Shaping a minibinder for an archaeal RimK-like protein

The starting design is a 76-residue minibinder that lays two helices, joined by a loop, against an archaeal RimK-like ATPgrasp N-terminal domain-containing protein. All structures here are computed, and every verdict on binding is calculated from them rather than measured.

Target sequence: MILVGDGEDLEPPDDFLRREVADSVLNLLGDYRFLTKGYFVSLHAEENGCEVFPPVKNALDAYRAPLFMNAVRKLGLETPEFSIRSEPKFERGVLLPLNPFSKNSAKVVKTSHQYAKAFKRLSMNRYPVVQVKSEKYDSFNLYLWRADKEEYNFIAEKIFKGLRIPLGKVLVDVTDGMAKPFYFMPVEKGEINLRLVFEVLYENCLLR

Starting binder: GKAEEIRRLKKRIAKLEKEIRRLSKRLVDMPKAKGDTPSDDGTYDDPEDRALADELIALQVERDAAKLELLEVKNS

Predicted structure:
């Protein structure tokens, strides 16, 4: 298995992209959005006929909230209620973008004024907006089949095994005490704890 | 019917994904967003690369829209 990423004991992505690939690939760049370096690393592995974590399709779909929620429902997790809106219709909760390139993440809206501003910003006059019924949510970082908050390990395991995405940030609705994931976000280079990644890999002898 | 619409959308998505992969391979430099958004095209100096990235973005938007439509049809 080839480990690609920024850091010690990882193959630099620029070197990886210039060579032929003949082994499975763990892409530890953490941001797999379209046309990022993470996207091209996964694409390169796939074009060489190699298994990769994440597959290009799975990461791109996961960053789209309705596709993410559908995927985790198929894995046996519950999600909060949501709707997809092309026109604003005020409701308290959380607004999420459908623009694949936006770093504008979750916008909590409690008033009609907050809603109108968030909707305009996230829609960019072109994209629909996802409205999630969530009064209270938490977040965790995913490291392979583990979460950085132990209570969410069961979610991390299902996402990794089902979607094969090794790194990300997950938003979870906790309004009624049951954790209901609803949004998957890239992690930035400075947010990745490689020591924890290697500890998780070592537990299952993937790097022996 | 519903089954025919699902097949049409799946075929459209597959075609878009194939074209996106083909054009992605032609793009020799990886984008580095200036600032925090990948929609900022400041990492492409060559006009042909910039045009290619713009075409890829448009195709990706179409692909995402088709996948969302497929989800809606399946859940109807």
């Amino acid at each position: 298995m080839i480990l690609v990423g920024d850091g010690e004991d990882l193959e630099p992505p620029d070197d990886f992209l210039r060579r032929e690939v003949a082994d499975s690939v763990l892409n530890l760049l953490g941001d797999y959005r379209f046309l990022t370096k993470g996207y091209f690393v996964s694409l390169h592995a796939e074009e060489n006929g190699c298994e990769v974590f994440p597959p290009v399709k799975n990461a791109l779909d996961a960053y789209r909230a309705p596709l993410f929620m559908n995927a985790v429902r198929k894995l046996g997790l519950e999600t909060p209620e949501f709707s997809i809106r092309s026109e604003p219709k005020f409701e308290r909760g959380v607004l999420l973008p459908l623009n694949p390139f936006s770093k504008n993440s979750a916008k909590v809206v409690k008033t009609s004024h907050q809603y109108a501003k968030a909707f305009k910003r996230l829609s960019m006059n072109r994209y629909p907006v996802v409205q999630v019924k969530s009064e209270k949510y938490d977040s965790f970082n995913l490291y392979l089949w583990r979460a950085d908050k132990e209570e969410y390990n069961f979610i991390a395991e299902k996402i990794f095994k089902g979607l094969r995405i090794p790194l990300g940030k997950v938003l979870v609705d906790v309004t009624d005490g049951m954790a209901k994931p609803f949004y998957f976000m890239p992690v930035e280079k400075g947010e990745i704890n490689l020591r924890l990644v290697f500890e998780v890999l070592y537990e299952n002898c993937l790097l022996r | 019917g519903k089954a025919e619409e699902i097949r049409r959308l799946k075929k459209r998505i597959a075609k878009l994904e194939k074209e996106i992969r083909r054009l992605s391979k032609r793009l020799v430099d990886m984008p580095k967003a200036k600032g925090d958004t990948p929609s900022d095209d400041g990492t492409y100096d060559d006009p042909e690369d910039r045009a290619l990235a713009d075409e890829l973005i448009a195709l990706q938007v179409e692909r995402d829209a088709a996948k969302l439509e497929l989800l809606e049809v399946k859940n109807s």

On the binder's first helix, I20 rests against target F34, S24 hydrogen-bonds to target Y39, and R21 and K25 form salt bridges with target E47. On its second, L56, I57 and Q60 cover the target's F34, L35 and F101, while L68 and L71 lie around target P66. Binder R63 and K67 pair with target D61, and binder D64 with target R64.

Each candidate makes a few swaps in the template, the best design so far, and is compared with it. Swaps always name binder residues.

What happens when the second helix takes Q60R and L71V?

Prediction: The candidate binds more weakly in the model. Arginine keeps glutamine's contact with target F34 but brings positive charge near target R64. The shorter valine retains target N70 and loses P66, while binder L68 slips off target L98. Both repulsion and thinner packing may contribute.

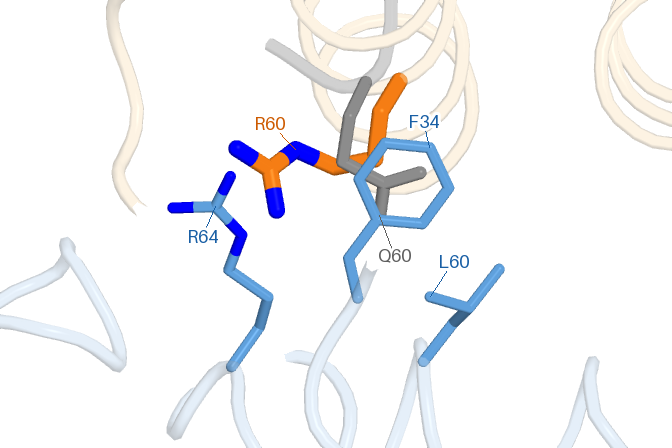
Q60R beside target F34, L60 and R64, with the old side chain gray, the new one orange and target residues blue. Only one of the repeated predictions is pictured each time, with dashes for its possible hydrogen bonds; the discussion ignores those that don't recur across predictions.

How do Q60M, K67R and L68E fare together?

Prediction: The calculation strongly disfavors them and cannot place the binder reliably, so the new contacts are unknown. One plausible cause is that glutamate puts a charge where leucine nestled among the target's nonpolar P66, L67 and L98.

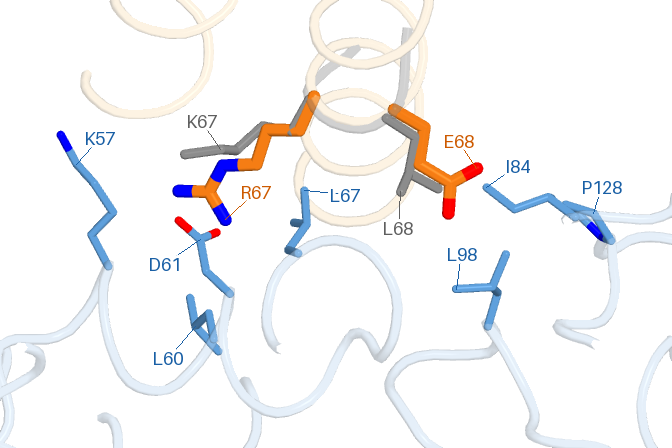
L68E and K67R, laid onto the template's pose, near target D61, L67 and L98.

What about L27A in the first helix with L68W in the second?

Prediction: This is a far poorer predicted binder, and its pose moves. Leucine 27 grazed target L35 and F40, whereas alanine grazes only F40. Tryptophan keeps target P66 and L67 but loses L98, perhaps because its broad ring fits poorly in leucine's place.

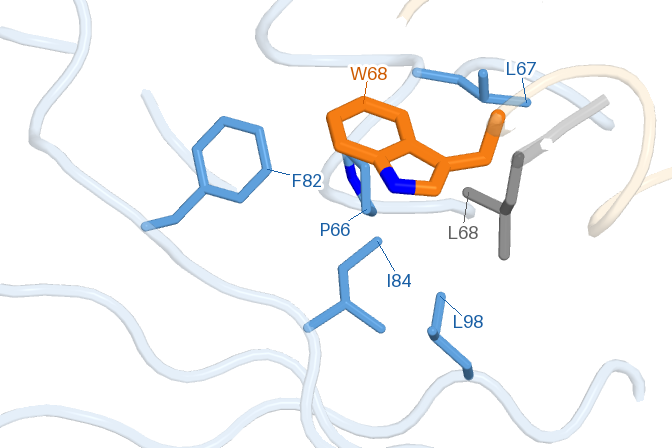
L68W among target P66, L67, F82 and L98.

Do I57F and L68I make a difference?

Prediction: Computed binding is about the same. Phenylalanine adds target F34 to the existing L35 and F101 contacts, while isoleucine holds target L67 and L98 but gives up P66. Both sites stay hydrophobic, and gain and loss may cancel.

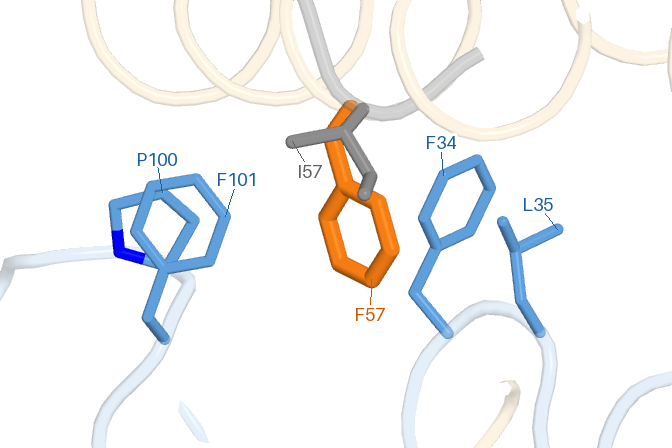
I57F near target F34, L35 and F101.

How does the second helix respond to A53V, L56F and V61I?

Prediction: The candidate is predicted to bind much more weakly, in a shifted pose. Phenylalanine 56 keeps target F34 but loses L35. Valine 53 only skims target L35, as alanine did, and isoleucine 61 skims target P100 as well as Y127. The added bulk may unsettle the helix.

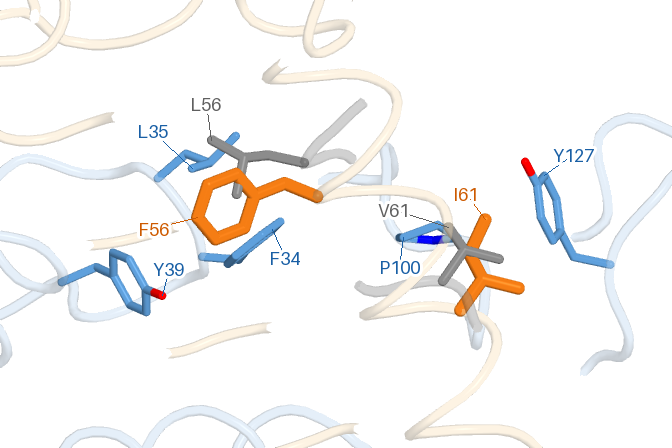
L56F and V61I with target F34, L35, P100 and Y127.

What comes of I20T, S24D and L71V?

Prediction: The trio is heavily disfavored by the calculation. Threonine still meets target F34, and aspartate preserves the hydrogen bond to target Y39 while adding L43. Valine again loses target P66. Most contacts survive, so the cost may partly lie in placing a polar group and a charge against nonpolar surface.

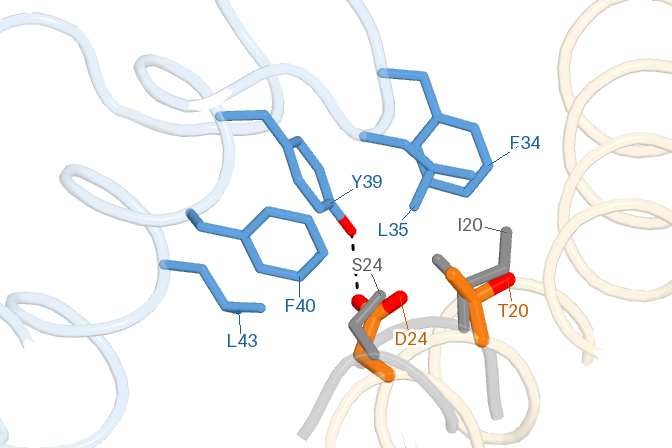
S24D and I20T beside target F34, Y39 and L43.

And D36Y in the loop, paired with Q60L?

Prediction: The calculation has no real preference. Tyrosine brushes target R18, where aspartate had no lasting contact. Leucine sits against target F34 as glutamine did, and binder R63 picks up target L60. Position 60 apparently need not be polar.

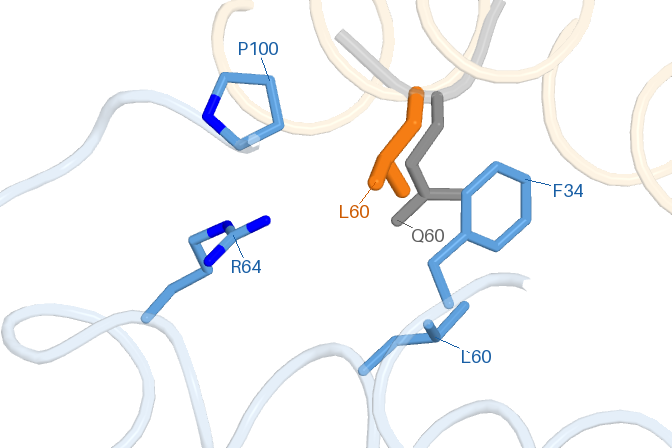
Q60L near target F34, L60 and R64.

Where do I20L, S24I and M30T leave the first helix?

Prediction: Modelled binding is far weaker. Isoleucine 24 touches target F34, Y39 and F40 but cannot make serine's hydrogen bond, and leucine 20 only grazes F34. Position 30 stays clear of the target. Binder R21 loses target L43 and its salt bridge to E47, suggesting that the larger residue at 24 disturbs its neighbours.

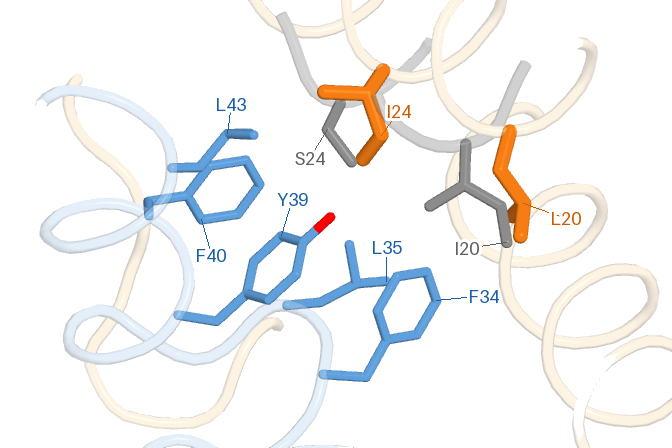
S24I and I20L with target F34, Y39 and F40.

What is the effect of A53M with L56G?

Prediction: They give a poorer predicted binder with an altered pose. Glycine strips away the side chain that covered target F34 and L35, and it generally destabilizes helices. Methionine, like alanine, only brushes L35. New contacts from binder A33 to target F40 and binder R63 to target L60 seem not to compensate.

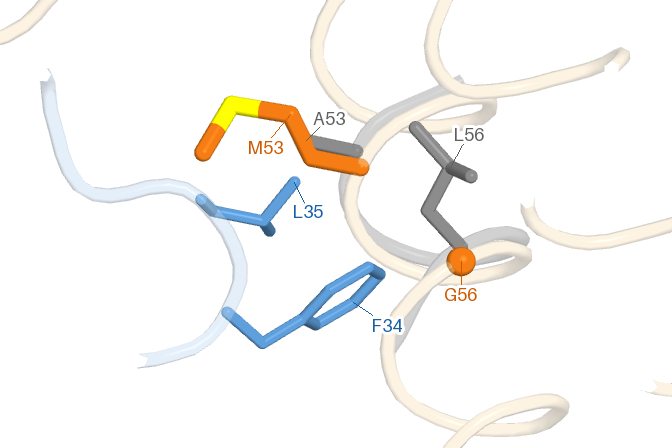
L56G and A53M beside target F34 and L35.

How do K25A and L71F compare with the template?

Prediction: The pair is disfavored by the calculation. Phenylalanine extends beyond target P66 and N70 to F82 and I84, but alanine abandons the salt bridge to target E47, and binder K67 fits less closely against target D61. More hydrophobic contact does not guarantee a better result.

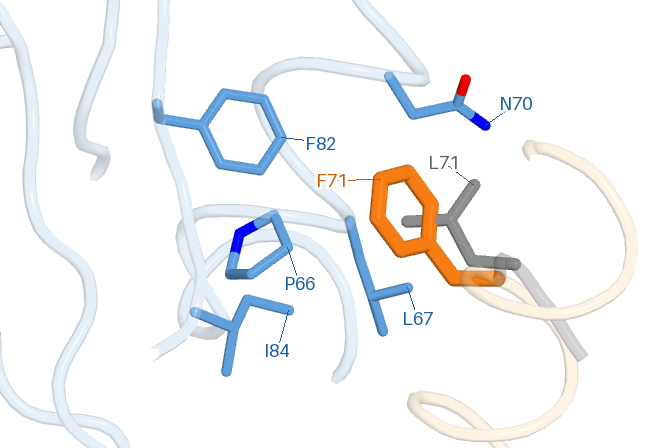
L71F among target P66, N70, F82 and I84.

What if K25M and K67A replace a lysine on each helix?

Prediction: Expected binding hardly changes, although the pose shifts. Methionine lies along target L43 and E47, and alanine keeps only target L67. The lysines' salt bridges to target E47 and D61 vanish, and binder R63 nears the like-charged target K57. Those bridges look dispensable, perhaps because binder R21 and R63 serve the same acids.

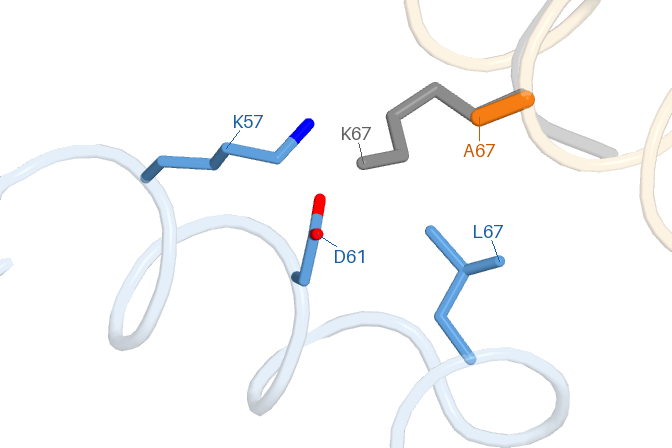
K67A near target K57, D61 and L67.

What follows from P31Y, S39E and L56F?

Prediction: The result is a much poorer predicted binder. Position 31 remains off the target, glutamate 39 newly skims target L35, T36 and K37, and binder R63 gains target L60. Phenylalanine keeps both target F34 and L35 this time. These contacts do not explain the drop.

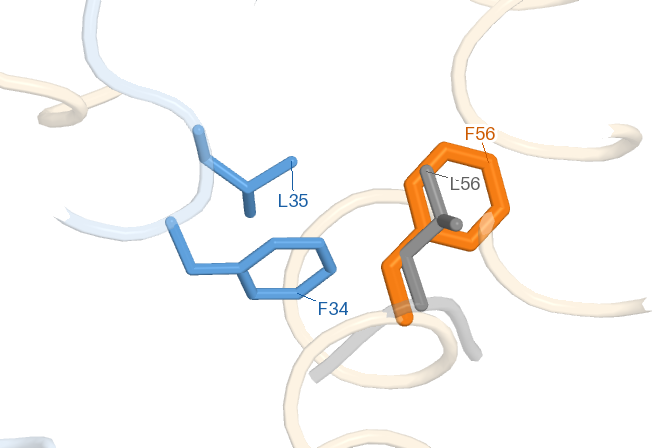
L56F against target F34 and L35.

How do V28M and K32L play out late in the first helix?

Prediction: This candidate is predicted to bind more tightly and becomes the template. Neither old residue had a lasting target contact. Methionine now reaches target F40 and H44, while leucine brushes target L17 and R18, removing a positive charge from that arginine's vicinity. Binder R21 settles against target E47, and binder P38 gains a backbone hydrogen bond to target K37. The wider interface probably accounts for the gain.

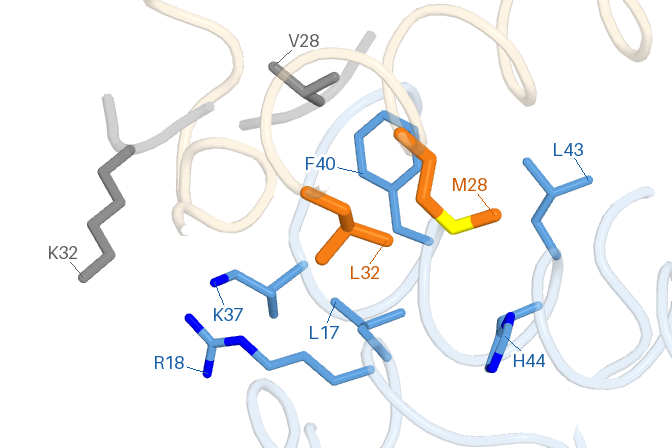
V28M and K32L with target L17, R18, F40 and H44.

What do E17S and R63Q change?

Prediction: Computed binding stays about level, so the template is kept. Serine loses a faint contact with target K57, and glutamine loses the salt bridge to target D61. Binder R21 and V61 also shed some packing, while binder D36 gains a backbone hydrogen bond to target R18. The lost bridge apparently matters little here.

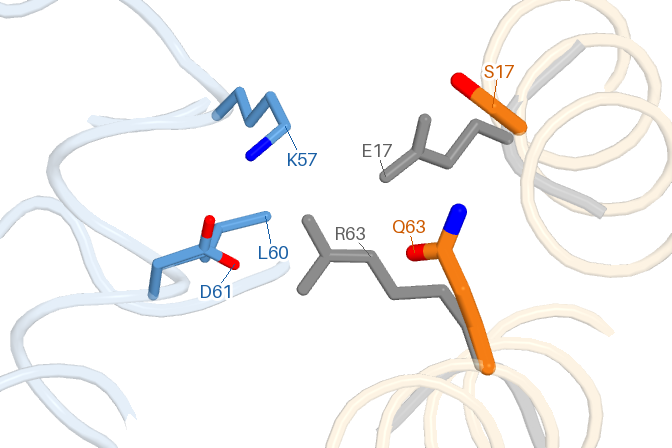
R63Q and E17S near target K57, L60 and D61.

How does the binder take S39F and L71R?

Prediction: It is expected to bind far more weakly, and it sits differently. Arginine leaves target P66 and N70 for F82, and phenylalanine loses serine's light contact with target L35, T36 and K37. Hydrogen bonds from binder G35 to target R18 and binder T37 to target D14 disappear, as does R21's packing against target E47. The disruption may start in either the loop or the helix.

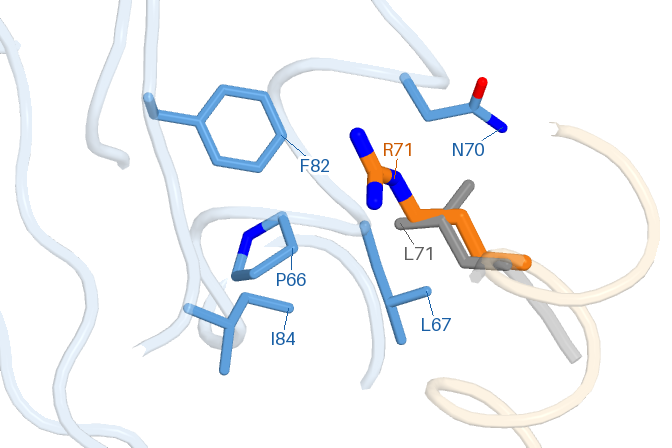
L71R with target P66, N70 and F82.

What about P31V, P38M and K67A?

Prediction: The calculation favors this candidate, which becomes the template. Valine 31, like proline, stays off the target. Methionine 38 retains target L17 and F40 but drops the backbone hydrogen bond to target K37. Alanine gives up the bridge to target D61, along with repulsion from target K57. Binder L32 now presses against target L17, and L32 and D36 make backbone hydrogen bonds to target R18, although G35's bond and some packing by R21 and M28 are lost. Replacing the rigid prolines may let this stretch settle, but no swap can be credited alone.

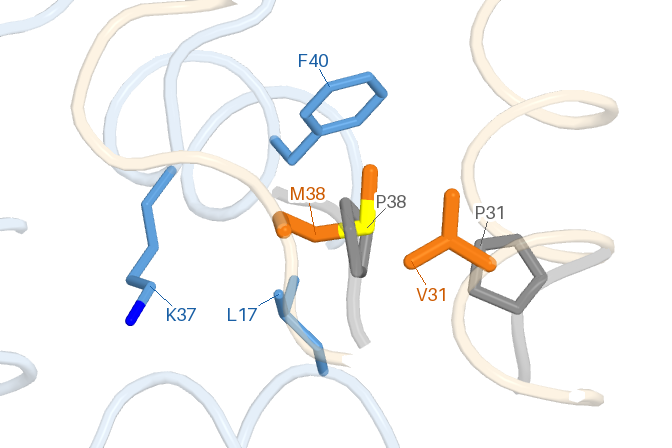
P38M and P31V near target L17, K37 and F40.

The best design overall carries V28M, P31V, K32L, P38M and K67A. It is predicted to bind far more tightly than the start, with a confidently modelled interface.

Final binder: GKAEEIRRLKKRIAKLEKEIRRLSKRLMDMVLAKGDTMSDDGTYDDPEDRALADELIALQVERDAAALELLEVKNS

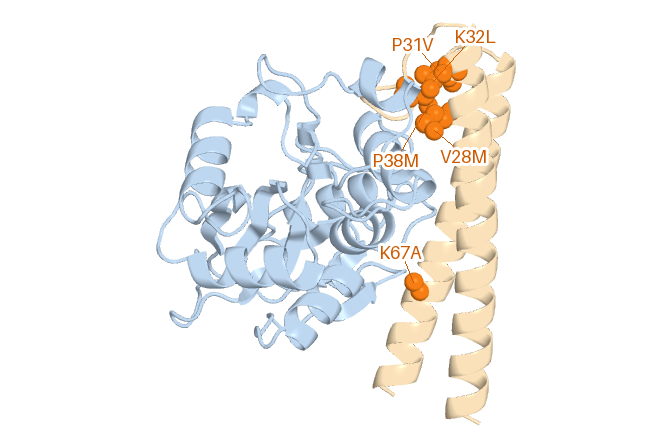
The final complex, with the target pale blue, the binder pale orange and side chains that differ from the start as orange spheres.

What does this target want from a binder? The predictions favor hydrophobic side chains of moderate size: binder I20, L56 and I57 around target F34 and L35, and binder L68 and L71 around target P66. They also favor wider coverage of target L17 and F40 by binder M28, L32 and M38, supported by backbone hydrogen bonds to target R18 and by binder D40 pairing with target K37 and K189. Binder position 24 seems to want a small hydrogen-bonding side chain for target Y39, with R21 nearby to meet target E47.

Since swaps always came in groups, the cautions are inferences. The predictions argue against replacing binder I20, S24, L56 or L71, against large residues at 39, and against glutamate or tryptophan at 68 or arginine at 60. They tolerate phenylalanine at 57, leucine at 60, isoleucine at 68 and the loss of individual salt bridges from 25, 63 or 67.